# Substitutions in an antibody against a RidA family protein

A tryptophan, right beside an arginine on a helix, was the landmark of this site on a RidA family protein from an unclassified *Acidocella*. A neighbouring helix and an acidic loop also faced the binder, an antibody Fv. Every structure and outcome described here came from computation, and none was measured.

Target sequence: MIHKRIRPFNTKDTYPEQRLDNDLCQAVVAGKTIYLRGQVAQDLDTRENVAVGDPSGQAEKVMANITLLLGECGAGLETICKVTVYLTDIRHREPVYRVLGRWMKGVYPVFTGLVVVALARPEWLVEVDIIAELP

Starting antibody: VH: QVQLQQSGADLVRPGASVKLSCTASGFDFTDYYMHWVKQRPEQGLEWIGRIDPFDGKTKYAPKFQDKATLTADTSSNTAYLQLSSLTSEDTAVYYCGREHKYDSWGQGTTLTVSS VL: DIVMTQSQKLMSTSVGDRVSITCKASQIVSYELAWYQQKPGQSPKPLIYLAMFRHTGVPDRFTGSGSGTDFTLTINNVQSDDLADYFCLQDYDFPLTFGAGTKLELK

This is the structural model for those sequences.
């Protein structure tokens, strides 16, 4: 109860094939600071992977998830301060950034973009971390 | 100042083809999916499909797969809906819309298919 | 195809009332639902996206709620300018599908 926690879950429910048992959540509000769990193209309610093989489509779903989670924290996209983008292939950078830019037009967040060896599931081509600040 | 200006009303004969246009201004045309929607009083709103003007990739509702062809011309910032083998069932108002949260729609184009 | 059902075809109301318009999906669509307003002779105007977020310029008296299969558009303190047709749209799965609409009129 020290911090507000949004959409708690256990990794055994999200990654049943990986034999994990960790209590996590989709977002934490600590004072004015909002920390989002890295978002992937997985629906927040059904847990279905969407846009498999489609980096732009995955980025669309990622931003829909981020928008919903920020809304549940009492914030909007304009409150985003830091964005970290994880890609599995550098060729996905341009199509992913085009989508993120569309959603965050006029927001001016700081960005870090990385290519990594893998994300937690092979279907995921992009993951996005968000730190935001309530006004 | 986002605007989607659609072509004017058209009257065509059954069996013909028609190409409806939607010209974008006030935003970067290649940054947004463009959608097309058909509206008839008795049938309501029906999604036809979408196009990504950046690379021309399309997705269609199955009902319109063999009826509609979506294209985009980035030099003129114009999206097109081509309808083929027209019948009286194609008489409708057609709208274009910009995807990003579906925040902007054109004014609509009335198509009448009459013999 | 996912069928979007708006069981209320016509609703009569008075200025100042609170009105709730419902939309039910035949399958789970999560939170990927939008609401539109359409007045005679006009194109649809966006109201709500992702079930609960107002588009720019939409008055606070319009609120969206629900998730999964059951969604509600609530209009508090109805104004004469709010008399229109209201449609839901799901964009969870292709093809995108609309509800048949609910007409709001002044009694």

The prefixes H: and L: mark the heavy and light chains, each numbered sequentially, and unprefixed residues belong to the target.

In the starting model, H:H100 and H:K101 rested against that tryptophan, W103, while other heavy-chain loops reached R98 and R102. The light chain covered the helix from K61 to G71 and the loop bearing D43, D45 and E48. Each step was built on the baseline, the best design up to that point, and compared with it.

## Step 1: H:D31->S / L:I28->L / L:S30->N

H:D31 had a salt bridge to K105 and lay against R102, hydrogen-bonding to it through the backbone. L:I28 touched T46, and L:S30 hydrogen-bonded to D43 and D45.

The combination was expected to hurt greatly and was dropped. No reliable complex emerged, so the cause could not be traced to any one substitution.

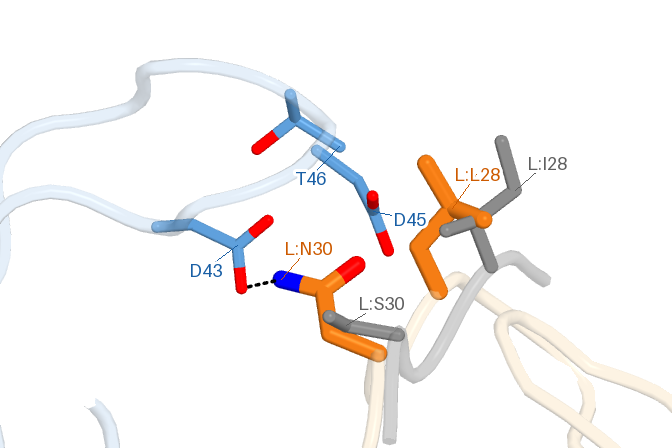
L:S30->N and L:I28->L are shown near D43, D45 and T46, with old side chains gray, new ones orange and target residues blue. Each close-up shows one of several predicted models, with close polar atoms joined by dashes; some don't hold up in repeat predictions, and the text doesn't count them.

## Step 2: L:F53->D

The ring of L:F53, in CDR-L2, lay across T67, L68 and G71.

This substitution alone was expected to hurt severely, and phenylalanine stayed. The variant could not be placed with confidence. Glycine leaves room on a helix for a flat ring, and a short, charged aspartate was probably a poor cover for this largely nonpolar patch.

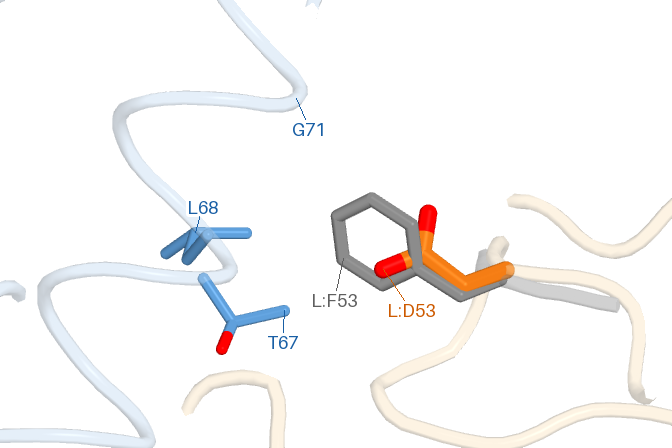
L:F53->D is overlaid on the baseline's pose beside T67, L68 and G71.

## Step 3: H:Y32->N / H:Y33->L

In CDR-H1, H:Y32 leaned on R102, while H:Y33 only grazed S56, E60 and R102.

The pair was expected to make little difference, so the baseline stood. H:N32 just brushed R102, H:L33 scarcely reached E60, and the salt bridge from H:D31 to K105 disappeared. The contacts did not explain why these losses were tolerated.

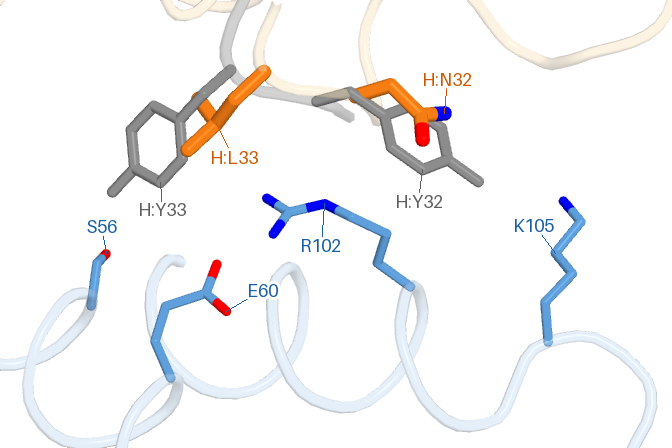
H:Y32->N and H:Y33->L appear with S56, E60, R102 and K105.

## Step 4: H:Y32->F / L:Y49->S / L:L50->R

H:Y32 sat against R102. The framework residue L:Y49 made glancing contact with T67, which L:L50 met more fully.

Together these were expected to hurt badly, and none was kept. The model gave no dependable pose. Arginine may have been too long and polar for the leucine's place, although its effect was not isolated.

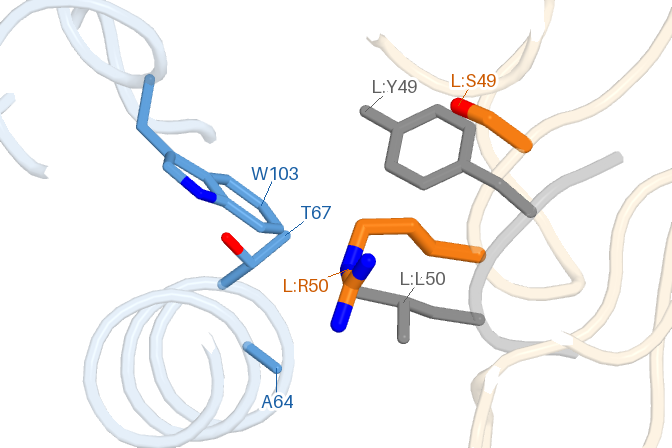
L:Y49->S and L:L50->R are drawn with A64, T67 and W103.

## Step 5: H:Y33->W / L:Y31->K

H:Y33 was only just within reach of S56, E60 and R102. L:Y31, in CDR-L1, nestled against L44, A64 and L68 and hydrogen-bonded to N65.

This pair was expected to help, and it entered the baseline. H:W33 settled against S56 and E60. L:K31 kept contact with L68 and formed a salt bridge with D45, though it also approached the positive R7. Elsewhere, L:L50 reached W103 and L:S67 gained a hydrogen bond to D45.

The larger indole plausibly filled space that tyrosine had left open, while lysine offered a hydrocarbon stem to the helix and a charged tip to the acidic loop. Either or both could have produced the gain.

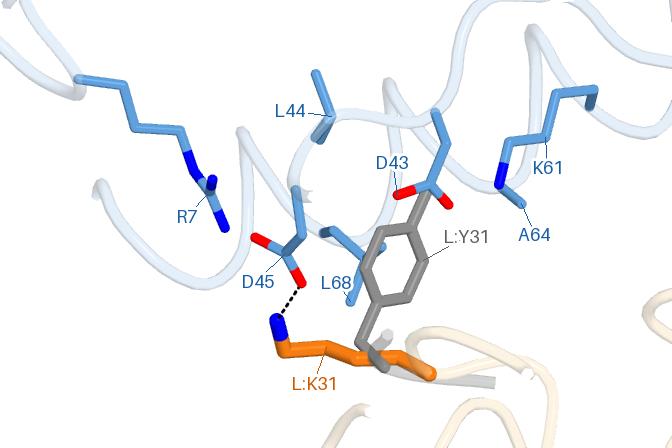
L:Y31->K is shown among R7, D43, L44, D45, K61, A64 and L68.

## Step 6: H:Y32->A / L:L50->N / L:Y92->N

H:Y32 still touched R102, and L:L50 now fitted against A64, T67, L68 and W103. L:Y92, in CDR-L3, hydrogen-bonded to E48.

These substitutions were expected to hurt a great deal and were discarded. With no trustworthy structure, one could only infer that shrinking the aromatics and putting an amide on a hydrophobic patch removed too much packing.

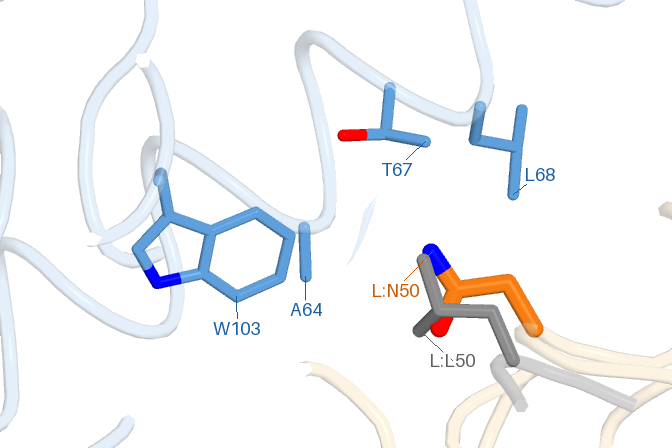
L:L50->N appears beside A64, T67, L68 and W103.

## Step 7: L:Y92->E

Here L:Y92, the hydrogen-bond partner of E48, was changed alone.

Glutamate was expected to hurt sharply, so tyrosine remained. The new contacts could not be determined, but the likely problem was a carboxylate, unable to donate that hydrogen bond, facing the negative E48 and D43.

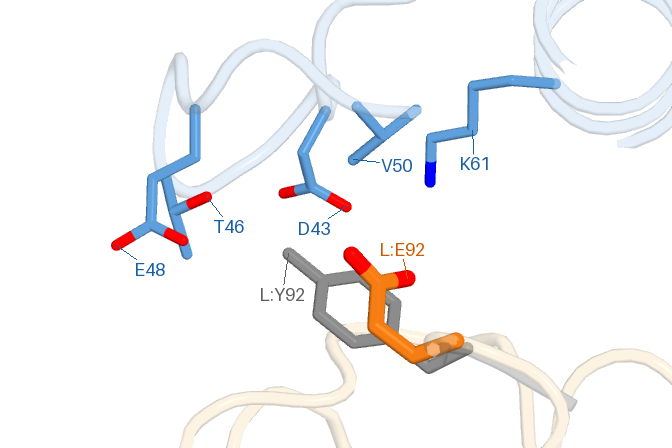
L:Y92->E is drawn with D43, T46, E48, V50 and K61.

## Step 8: L:E32->F / L:L50->R / L:Y92->I

L:E32 had a salt bridge to K61, L:L50 covered A64, T67, L68 and W103, and L:Y92 bonded to E48.

The set was expected to hurt heavily, leaving the baseline unchanged. No convincing pose was found. Phenylalanine and isoleucine could not supply the old polar interactions, and arginine brought charge to a nonpolar surface, so any of them might have contributed.

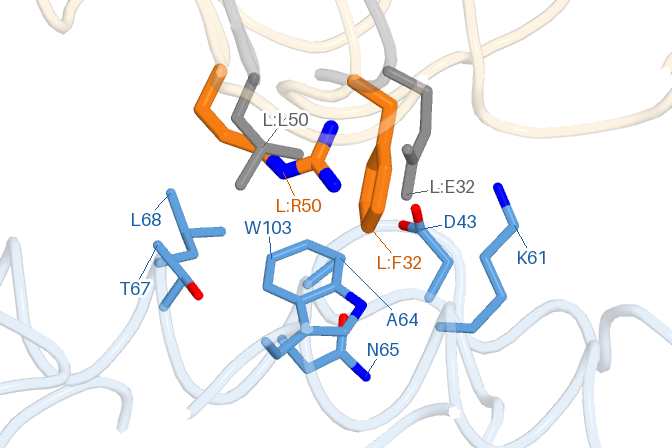
L:E32->F and L:L50->R are shown with D43, K61, A64, N65, T67, L68 and W103.

## Step 9: H:E99->Q / L:S30->T / L:F53->K

H:E99, in CDR-H3, lay near the similarly charged E60. L:S30 hydrogen-bonded to D43, and L:F53 covered T67, L68 and G71.

Expected to hurt greatly, the combination was set aside. Its placement on the target was uncertain. Any relief from neutralizing H:E99 may have been outweighed by losing the ring or by adding a methyl group beside the acidic loop.

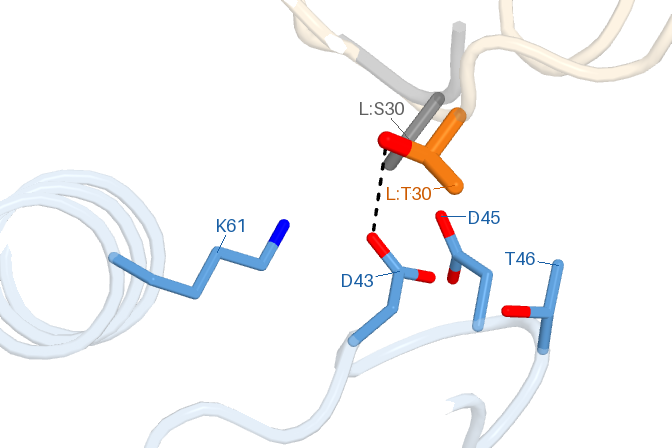
L:S30->T appears near D43, D45, T46 and K61.

## Step 10: L:D93->K

L:D93, in CDR-L3, had no lasting contact with the target.

Reversing its charge was expected to help greatly, and lysine joined the baseline. L:K93 formed a salt bridge with E48, L:Y92 gained packing against D43, and H:E99 met R102. A salt bridge from H:D52 to R98 was lost, as was the contact of L:L50 with W103.

The substitution probably turned repulsion from the acidic loop into attraction. A position without contacts can still matter, because charges act at a distance and a longer side chain can reach new partners.

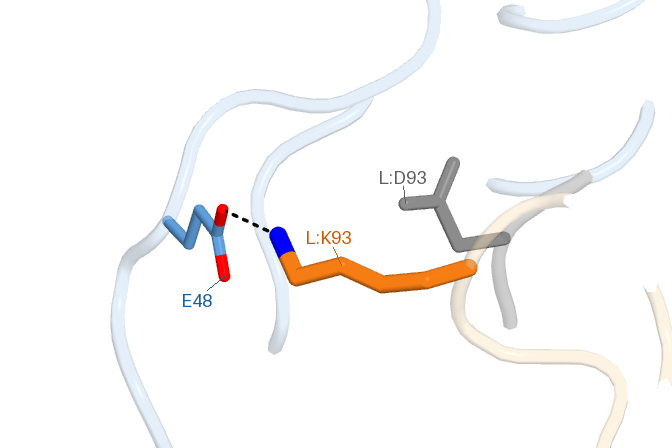
L:D93->K is shown with E48.

## Step 11: H:M34->L / H:D52->E / H:F54->D

H:M34 made no persistent target contact. In CDR-H2, H:D52 skimmed S56, and H:F54 rested on E94 and R98.

The group was expected to help, and all of it was carried forward. H:D54 packed against R98 and formed a salt bridge with it. H:E52 hydrogen-bonded to S56 despite nearing the target's D54, which gained a salt bridge from H:K57. H:L34 stayed out of the interface, and L:S67 lost its bond to D45.

Better charge pairing and the longer reach of glutamate were plausible reasons, but no single substitution could be credited.

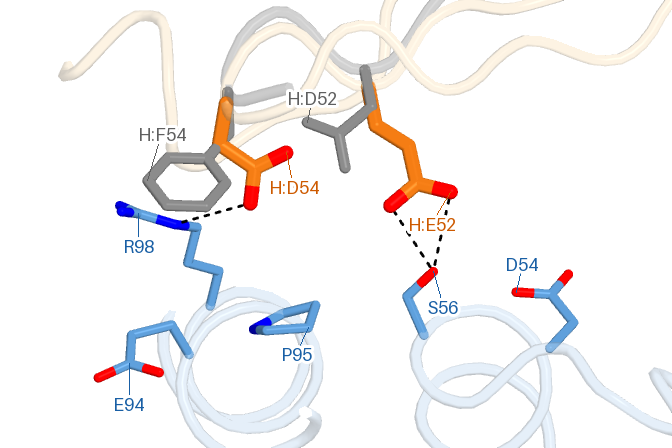
H:D52->E and H:F54->D are drawn with the target's D54, S56, E94, P95 and R98.

## Step 12: L:F53->D

The substitution from step 2 recurred on the current baseline, where L:F53 still spanned T67, L68 and G71.

It was again expected to hurt, though less drastically, and was not adopted. This time a pose was available, in which aspartate only brushed T67. That supported the inference that the ring's value lay in covering the helix.

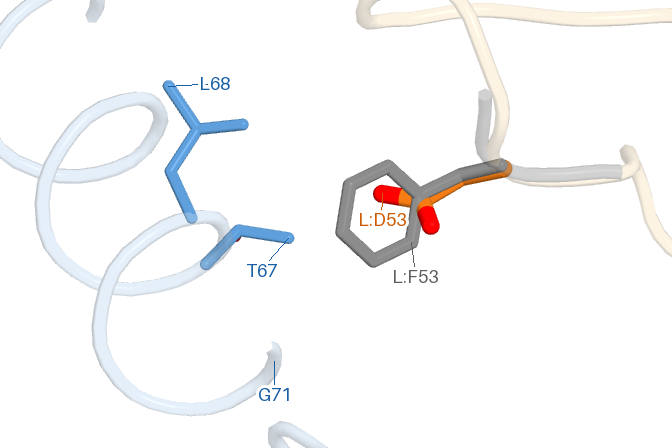
L:F53->D appears beside T67, L68 and G71.

## Step 13: H:Y32->Q

H:Y32 lay against R102, as it had from the start.

Glutamine was expected to hurt, so the baseline kept tyrosine. H:Q32 still touched R102, but H:E52 lost its hydrogen bond to S56, H:D54 its packing with R98, and H:E99 its packing with R102.

The ring may have helped position these neighbours. Since asparagine had been tolerated in step 3 alongside H:Y33->L, any such role probably depended on the surrounding residues.

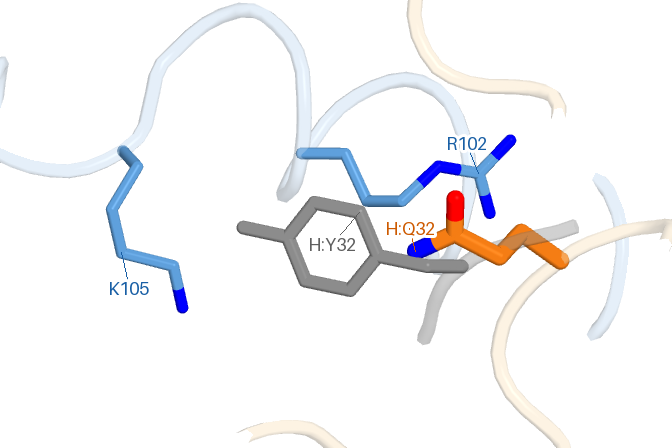
H:Y32->Q is shown with R102 and K105.

## Step 14: H:D31->S / H:H100->K / L:I28->R

H:D31 now had a salt bridge to R98 besides its backbone hydrogen bond to R102. H:H100 rested on W103, and L:I28 lightly touched T46.

Taken together, the changes were expected to hurt and were rejected. H:S31 kept only the backbone bond, H:K100 still met W103, and L:R28 packed against T46. H:W33 gained contact with R102 and L:L50 with W103, while H:E99 lost R102. Giving up the interaction with R98 might have mattered, but these mixed changes offered no clear explanation.

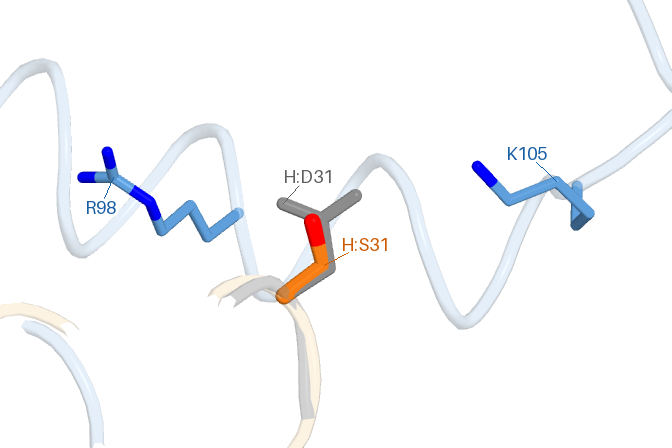
H:D31->S is drawn with R98 and K105.

## Step 15: H:D31->N

H:D31, with its salt bridge to R98 and backbone bond to R102, was replaced on its own.

Asparagine was expected neither to help nor to hurt, and aspartate stayed. H:N31 hydrogen-bonded to R98, packed against it and preserved the backbone bond. Neutral contacts apparently made up for the charge pair.

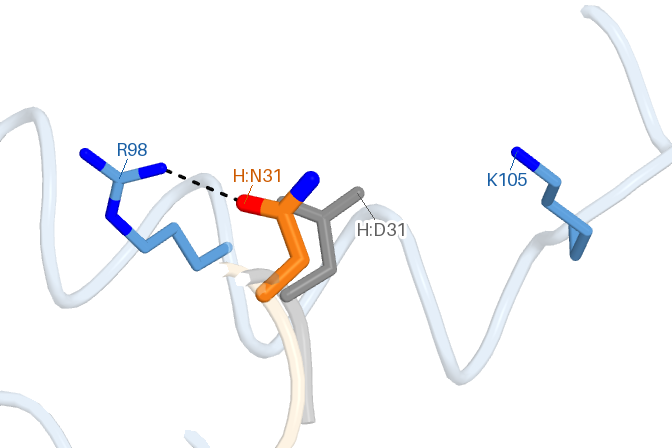
H:D31->N appears with R98 and K105.

## Step 16: H:D31->Y

The same aspartate, partner to R98 and R102, gave way to a bulky aromatic.

No appreciable change was expected, and the baseline held. H:Y31 lay against R98, with the backbone bond to R102 intact. This suggested that the position accepted quite different ways of touching R98.

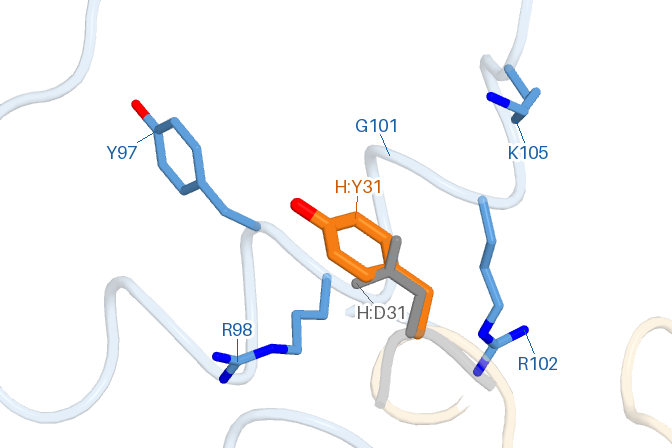
H:D31->Y is shown among Y97, R98, G101, R102 and K105.

## The resulting design: H:Y33->W / H:M34->L / H:D52->E / H:F54->D / L:Y31->K / L:D93->K

The best design combined the substitutions of steps 5, 10 and 11. Relative to the start, they were expected to help greatly, and the interface was predicted with confidence.

Final antibody: VH: QVQLQQSGADLVRPGASVKLSCTASGFDFTDYWLHWVKQRPEQGLEWIGRIEPDDGKTKYAPKFQDKATLTADTSSNTAYLQLSSLTSEDTAVYYCGREHKYDSWGQGTTLTVSS VL: DIVMTQSQKLMSTSVGDRVSITCKASQIVSKELAWYQQKPGQSPKPLIYLAMFRHTGVPDRFTGSGSGTDFTLTINNVQSDDLADYFCLQDYKFPLTFGAGTKLELK

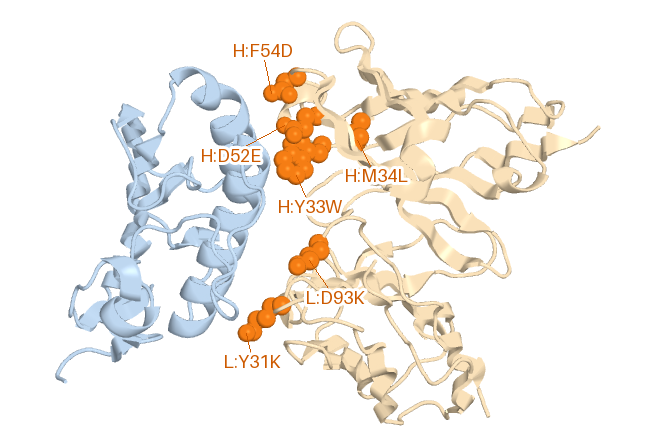
The whole final complex is shown with the target pale blue, the antibody pale orange and side chains that differ from the start as orange spheres.

## What this target wants from a binder

At the acidic loop, the predictions favored positive charges and hydrogen-bond donors. The clearest case was L:K93 opposite E48, accompanied by L:K31 at D45, L:S30 at D43 and L:Y92 at T46 and E48. Acidic side chains in place of L:Y92 or L:K93 were disfavored, although nearby L:E32 paired with K61.

Over A64, T67, L68 and G71, they favored nonpolar cover from L:F53 and L:L50. Aspartate was a poor substitute for the ring. Polar replacements for the leucine also fared badly, though always alongside other substitutions.

On the heavy chain, the favored arrangement put the large ring of H:W33 against S56, G57 and E60, a hydrogen bond between H:E52 and S56, and the acidic H:D54 at R98, each introduced as part of a group. H:H100 lay on W103, and H:Y32 was preferred to glutamine at R102. H:D31 was more permissive, accepting asparagine or tyrosine. Overall, the predictions favored matching the target's local charges while keeping aromatic and hydrophobic side chains on its helices.